Engineer: A tyrosine lies at the heart of this site on a bacterial protein with a PadR transcription regulator N-terminal domain.

The target is: MGKKVEPLTESYFYILLCLANGPNHGYGIMQRTKELSAGEVKIGSGTMYGATGNMTKKGWIVESKGSTEDSDRRRMYELTEEGREILDTEIRRLRRLLADAEEVLEGK

The starting minibinder is: SNLSPEEEEFIDDDLDYLVEDLMKKLKKGKSEKALKKALKEPRKFLEDDEGIEPSDKNVKKFMKKLKKALKEQ

This is the structural model for those sequences.
Amino acid sequence: MGKKVEPLTESYFYILLCLANGPNHGYGIMQRTKELSAGEVKIGSGTMYGATGNMTKKGWIVESKGSTEDSDRRRMYELTEEGREILDTEIRRLRRLLADAEEVLEGK
Amino acid sequence: SNLSPEEEEFIDDDLDYLVEDLMKKLKKGKSEKALKKALKEPRKFLEDDEGIEPSDKNVKKFMKKLKKALKEQ
Repeated sequence: MGKKVEPLTESYFYILLCLANGPNHGYGIMQRTKELSAGEVKIGSGTMYGATGNMTKKGWIVESKGSTEDSDRRRMYELTEEGREILDTEIRRLRRLLADAEEVLEGK
Repeated sequence: SNLSPEEEEFIDDDLDYLVEDLMKKLKKGKSEKALKKALKEPRKFLEDDEGIEPSDKNVKKFMKKLKKALKEQ
């Protein structure tokens, strides 16, 4: 029996989305979210800290301390296979919601 | 109020990237207004513009990093 997946918050959605094409760091995710959403979504540093910690514990992302080189000690995140499944499931949910709304509104 | 040591370390990385971004944009002539606000009102800049928790320690760290980057430019 698979685990029930709750809808993602907007912050969680954008964190996963920003990692879909490769690793990134927290500030980079915040900046990309702002760019993708045309400034409508802004993930604060406190939210980023709590969310990445929680997502790491859930196994949706993994972190590394960057390379072993002294010049790059900053944290990077990568989407896991489970994290990608969570993102894909949420995208399907959102598509269904949009389709339902269009059906009701268009069917008038 | 003060952040935990763990959250402060997390945010320190964000501050490094933010300063790098400001310097990159400054070289392109695109961030003078943002830089002026960061120097004049760093707490508001961090909180309102960048979404970074503006604790006293974070503001101090940000300003130290920013001023260092401006001197080394």

Analyst: That is target Y27, met by the binder's first and third helices. The structures here are predictions, and every verdict on binding is computed from them rather than measured.

Engineer: What does D21Q+G51Q do to the binder?

Analyst: D21 hydrogen-bonds to target Q31, and loop residue G51 pairs backbones with target S45. The predicted loss is large, leaving no reliable binding pose. Glutamine may crowd the loop, but either edit could be responsible.

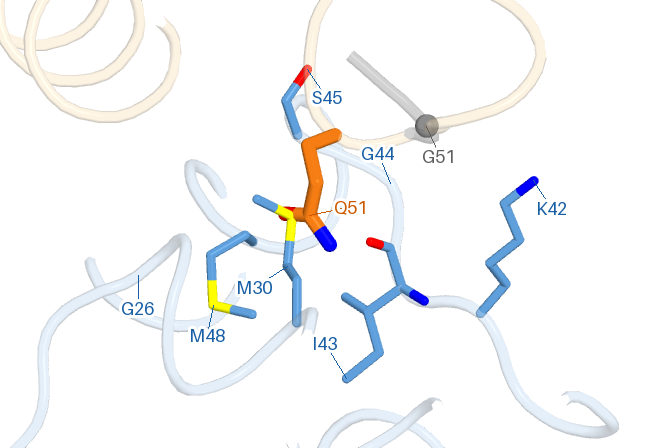
G51Q is overlaid on the earlier pose near target M30 and S45, with the old residue gray, the new orange and the target blue. Throughout, dashed lines are the polar contacts of just the one model drawn; some don't hold up in repeat predictions, and the text doesn't count them.

Engineer: And E47I+G51S?

Analyst: E47 has no steady partner, while G51 has that backbone bond. The pair is predicted to be tolerated, without advantage, so it is dropped. S51 keeps the bond, touches target Y27 and M30, and hydrogen-bonds to Q31, suggesting room for a small side chain.

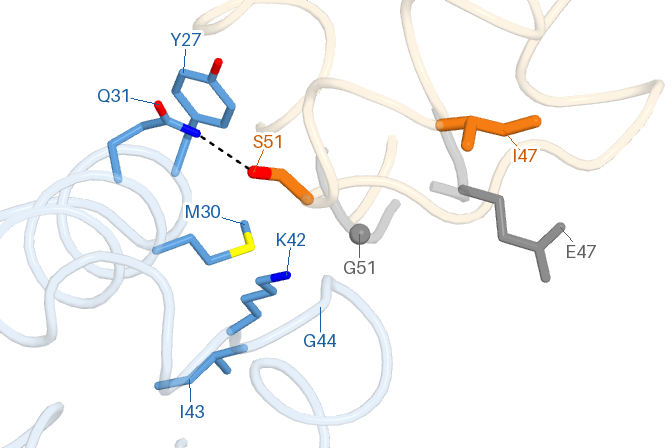
G51S+E47I is shown with target Y27, M30 and Q31.

Engineer: What about E7W+D13Y in the first helix?

Analyst: E7 rests against target Y49, and D13 grazes target R74 and R75. The modelled interface deteriorates sharply, with no dependable placement. Trading acids for bulky rings near arginines may cost both fit and attraction.

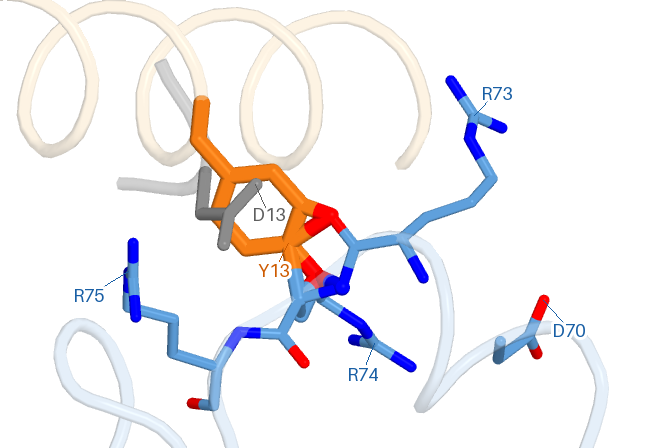
D13Y appears beside target R73, R74 and R75.

Engineer: How does E9A+L18A+E50T fare?

Analyst: E9 forms a salt bridge with target R75, L18 leans on target Y27, and E50 hydrogen-bonds to that tyrosine. This is predicted to improve binding and becomes the working design. A9 only grazes R75, while A18, T50 and now binder I52 all touch Y27. Smaller side chains may seat the tyrosine better, though no edit is isolated.

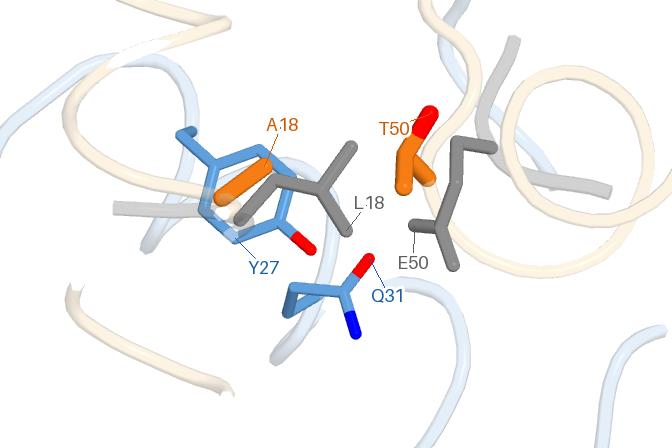
E50T+L18A is drawn with target Y27 and Q31.

Engineer: From there, K24R+I52L?

Analyst: K24 has no lasting contact, and I52 reaches target Y27 from the loop. The pair is expected to reduce affinity greatly, and no credible pose emerges. Isoleucine's branching pattern may matter here.

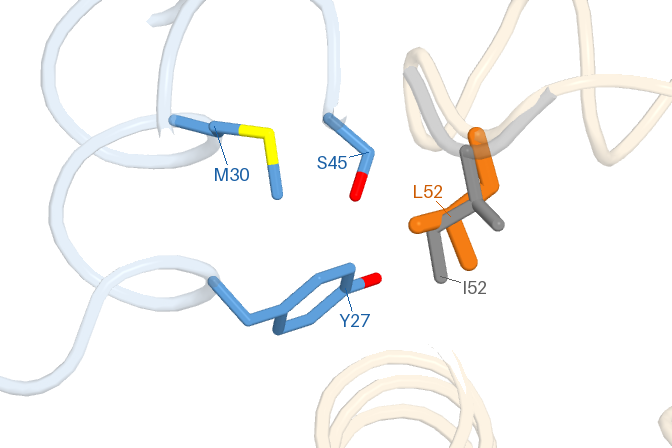
I52L sits near target Y27, M30 and S45.

Engineer: What happens with E7L+E53R?

Analyst: E7 lies against target Y49, and the E53 backbone bonds to target S45. This round is predicted to be severely damaging, with the binder's position uncertain. Losing negative charge may suit this lysine- and arginine-rich site poorly.

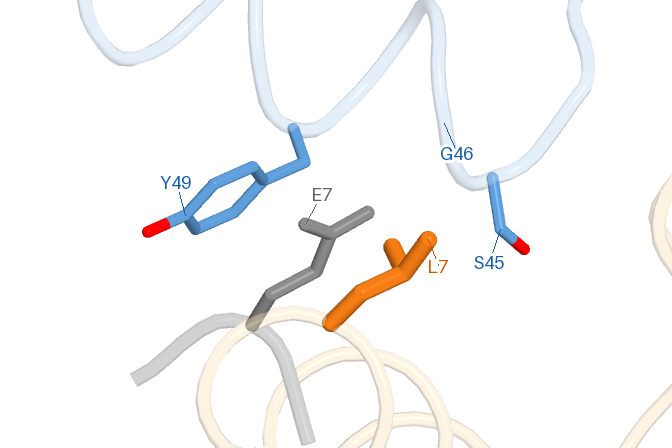
E7L is shown with target S45, G46 and Y49.

Engineer: And Y17E+T50F?

Analyst: Y17 nestles against target H25, Y27 and R74, and T50 meets Y27 from the third helix. A large predicted loss follows, with no trustworthy arrangement. Either removing one ring or crowding Y27 with another could explain it.

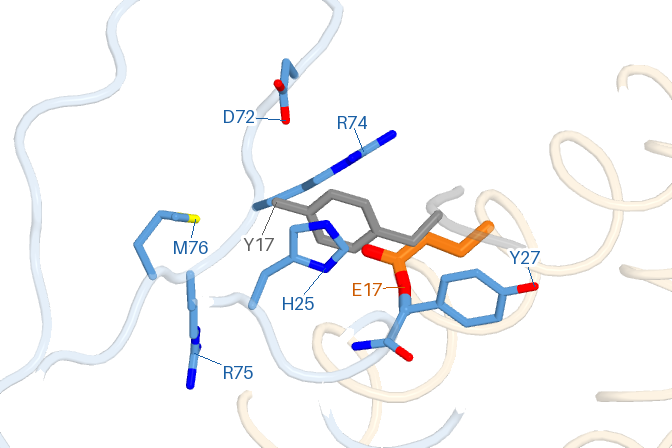
Y17E appears with target H25, Y27 and R74.

Engineer: How about D16E+Y17M?

Analyst: D16 has no steady partner, and Y17 covers the patch just described. Predicted binding is essentially unchanged, and the working design stays. M17 keeps the tyrosine's partners, so a ring seems dispensable, while E16 approaches the like-charged target D72.

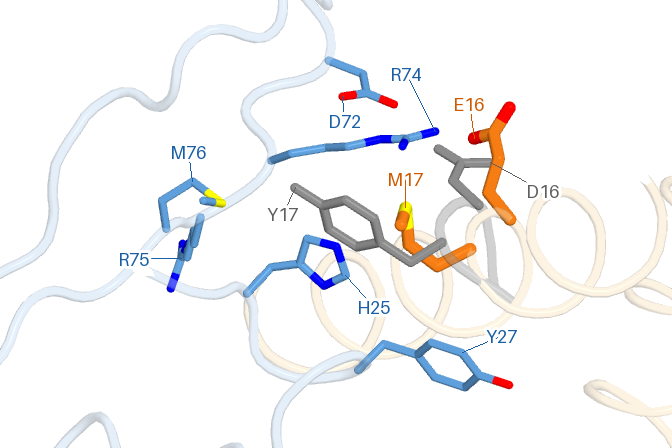
Y17M+D16E is drawn near target H25, Y27, D72 and R74.

Engineer: What comes of Y17N+K25H+I52F?

Analyst: Y17 and I52 both touch target Y27, while K25 makes no regular contact. These edits are predicted to impair binding severely, leaving no convincing pose. Position 52 is again a suspect, though the short asparagine could contribute.

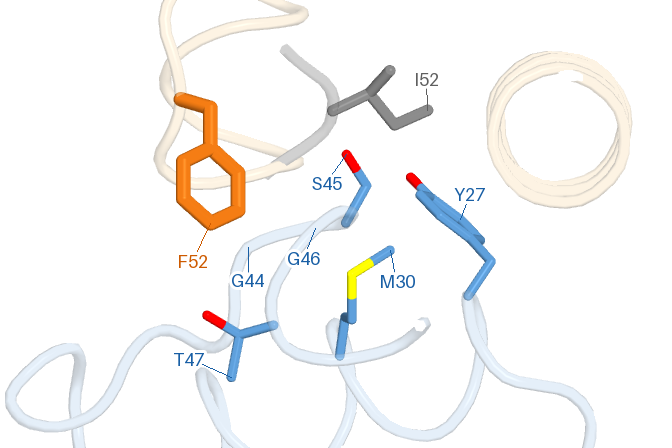
I52F is overlaid on the earlier pose beside target Y27, M30 and S45.

Engineer: And E6V+F10Y?

Analyst: E6 brushes target Y49 and R75, while F10 fits against both and target M48. The modelled interface deteriorates. V6 has no steady contact, and Y10 hydrogen-bonds to target E63 but leaves M48. The hydroxyl may draw the ring out of its hydrophobic seat.

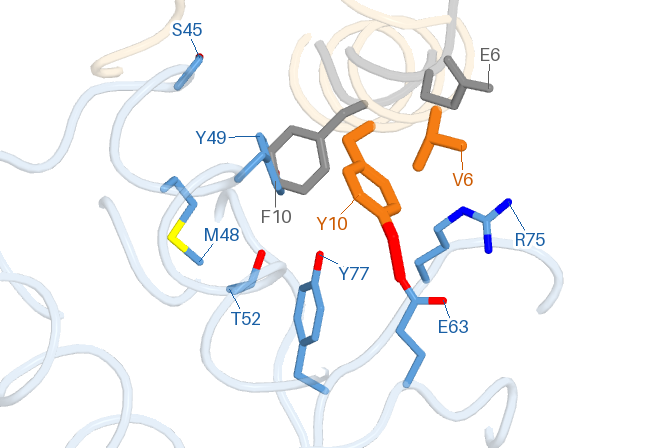
F10Y+E6V is shown with target M48, Y49, E63 and R75.

Engineer: What does E20R+I52L do?

Analyst: E20 makes a salt bridge with target R74, and I52 touches target Y27. Expected affinity falls steeply, and the pose is unresolved. Facing arginines could repel, but I52L also features in an earlier large predicted loss.

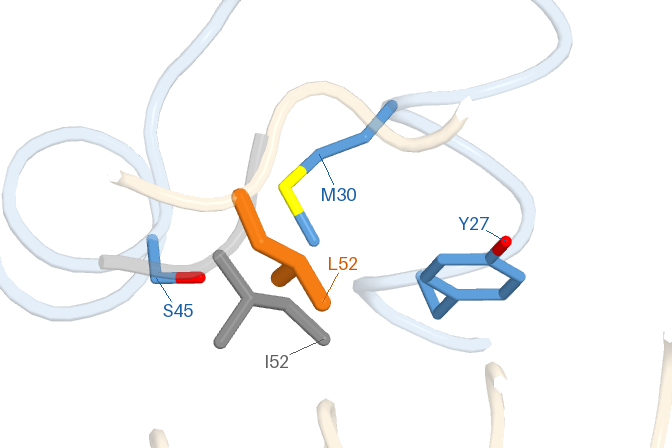
I52L appears alongside target Y27, M30 and S45.

Engineer: How does F10M+D13W compare?

Analyst: F10 contacts target M48, Y49 and R75, and in the working design D13 forms a salt bridge with R75. The pair is predicted to be highly damaging, with no reliable placement. Removing both the phenyl ring and the charge pair may unseat this stretch of helix.

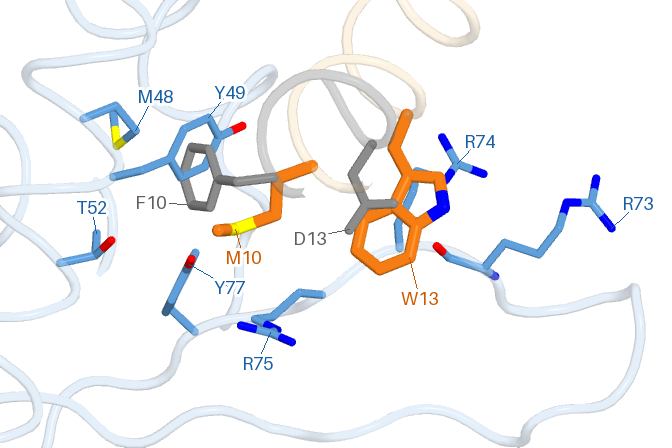
F10M+D13W is drawn with target M48, Y49, R74 and R75.

Engineer: And E6L+D21V+K25S?

Analyst: E6 skims target Y49 and R75, D21 now rests on target Y27, and K25 has no steady partner. The predicted loss is large, without a settled pose. Lost negative charge or valine's poor helix propensity might contribute, but the contacts cannot say.

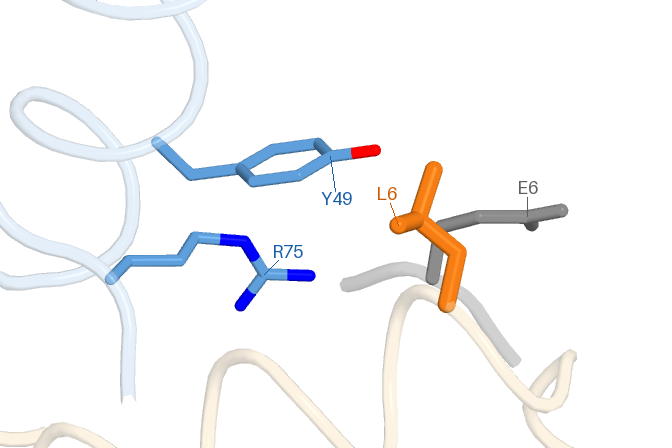
E6L is overlaid on the earlier pose near target Y49 and R75.

Engineer: What about Y17E+K60D?

Analyst: Y17 meets target H25, Y27 and R74, while K60, in the fourth helix, has no stable contact. The round is predicted to be neutral and is not kept. E17 still touches H25 and Y27. That tolerance points to T50F as the likelier problem in Y17E+T50F.

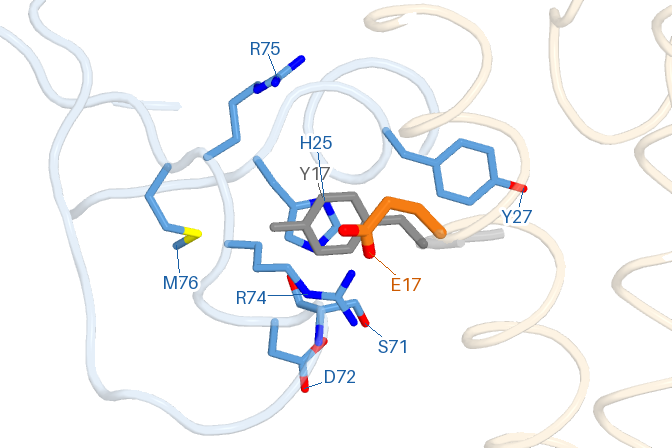
Y17E sits beside target H25, Y27 and R74.

Engineer: How does D48R+E53M turn out?

Analyst: Both old residues bond through their backbones, D48 to target K34 and E53 to target S45. The edits are expected to reduce affinity. The R48 backbone bonds to K34 and also target K42, but M53 scarcely reaches S45. Positive charge near the lysines, or the lost loop bond, may outweigh the added contact.

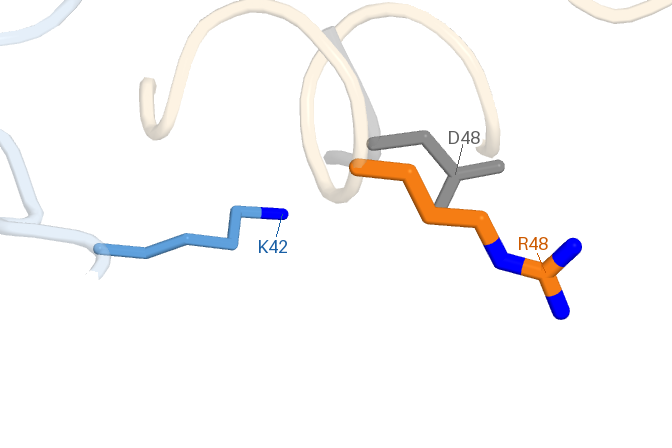
D48R is shown with target K42.

Engineer: And F10L+D16E+Y17E?

Analyst: F10 lies against target M48, Y49 and R75, Y17 against target H25, Y27 and R74, and D16 has no steady partner. The set is predicted to impair binding. E17 gains a salt bridge to R74 but leaves H25, E16 stays unpaired, and L10 loses M48. Since the other edits each appear in neutral rounds, F10L is the likeliest cause.

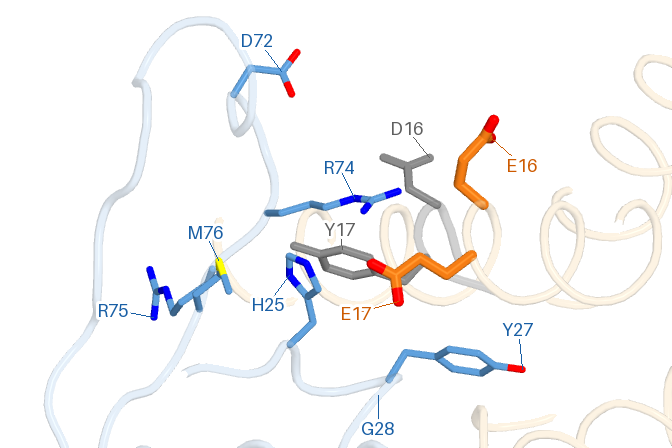
Y17E+D16E appears near target H25, Y27 and R74.

Engineer: What does D14L+M23I do?

Analyst: D14 only brushes target G26, Y27, M30 and S45, and M23 has no lasting contact. The predicted gain is large, and this becomes the working design. L14 settles against those same residues, plausibly filling a largely nonpolar patch ill suited to a carboxylate. I23 makes no steady target contact, although it could help indirectly.

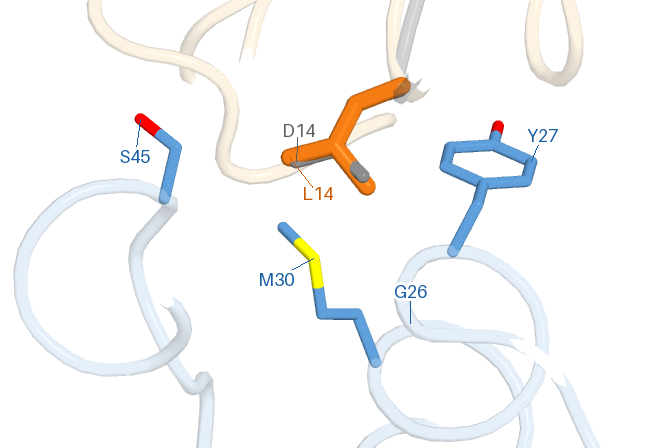
D14L is drawn with target G26, Y27, M30 and S45.

Engineer: Which design comes out best?

Analyst: The one carrying E9A+D14L+L18A+M23I+E50T, a combination expected to enhance affinity greatly over the start. Its sequence is: SNLSPEEEAFIDDLLDYAVEDLIKKLKKGKSEKALKKALKEPRKFLEDDTGIEPSDKNVKKFMKKLKKALKEQ

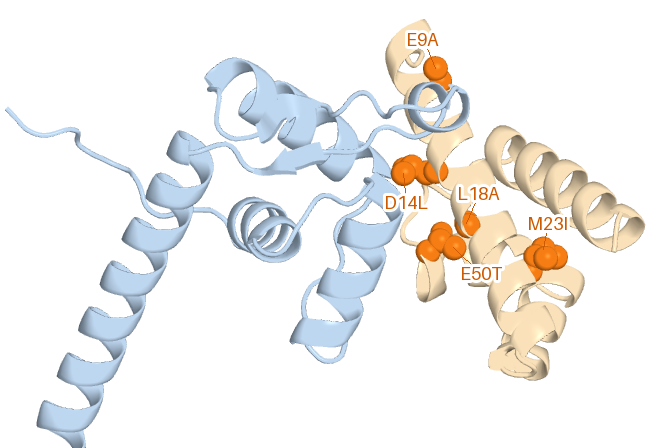
The final complex shows the target in pale blue and the binder in pale orange, with side chains changed from the start as orange spheres.

Engineer: So what does this target want from a binder?

Analyst: The predictions favor a first helix with leucine at 14 against target Y27 and M30, and phenylalanine at 10 against target M48 and Y49. Around Y27 they favor the binder's compact A18 and T50. Binder position 17 is more permissive, accepting methionine or glutamate in some combinations. In the loop, glycine or serine at 51 keeps the backbone bond to target S45. I52 seems worth retaining, although it lacks a steady contact in the final model.

Acids suit the rim, where binder D13 touches target R74, and D16 and E20 pair with target R73 and R74 respectively. Because the edits come in groups, each preference is an inference. On that footing, the predictions discourage replacing F10, adding bulky rings at 13, 50 or 52, and turning the acids at 20, 48 or 53 into arginine.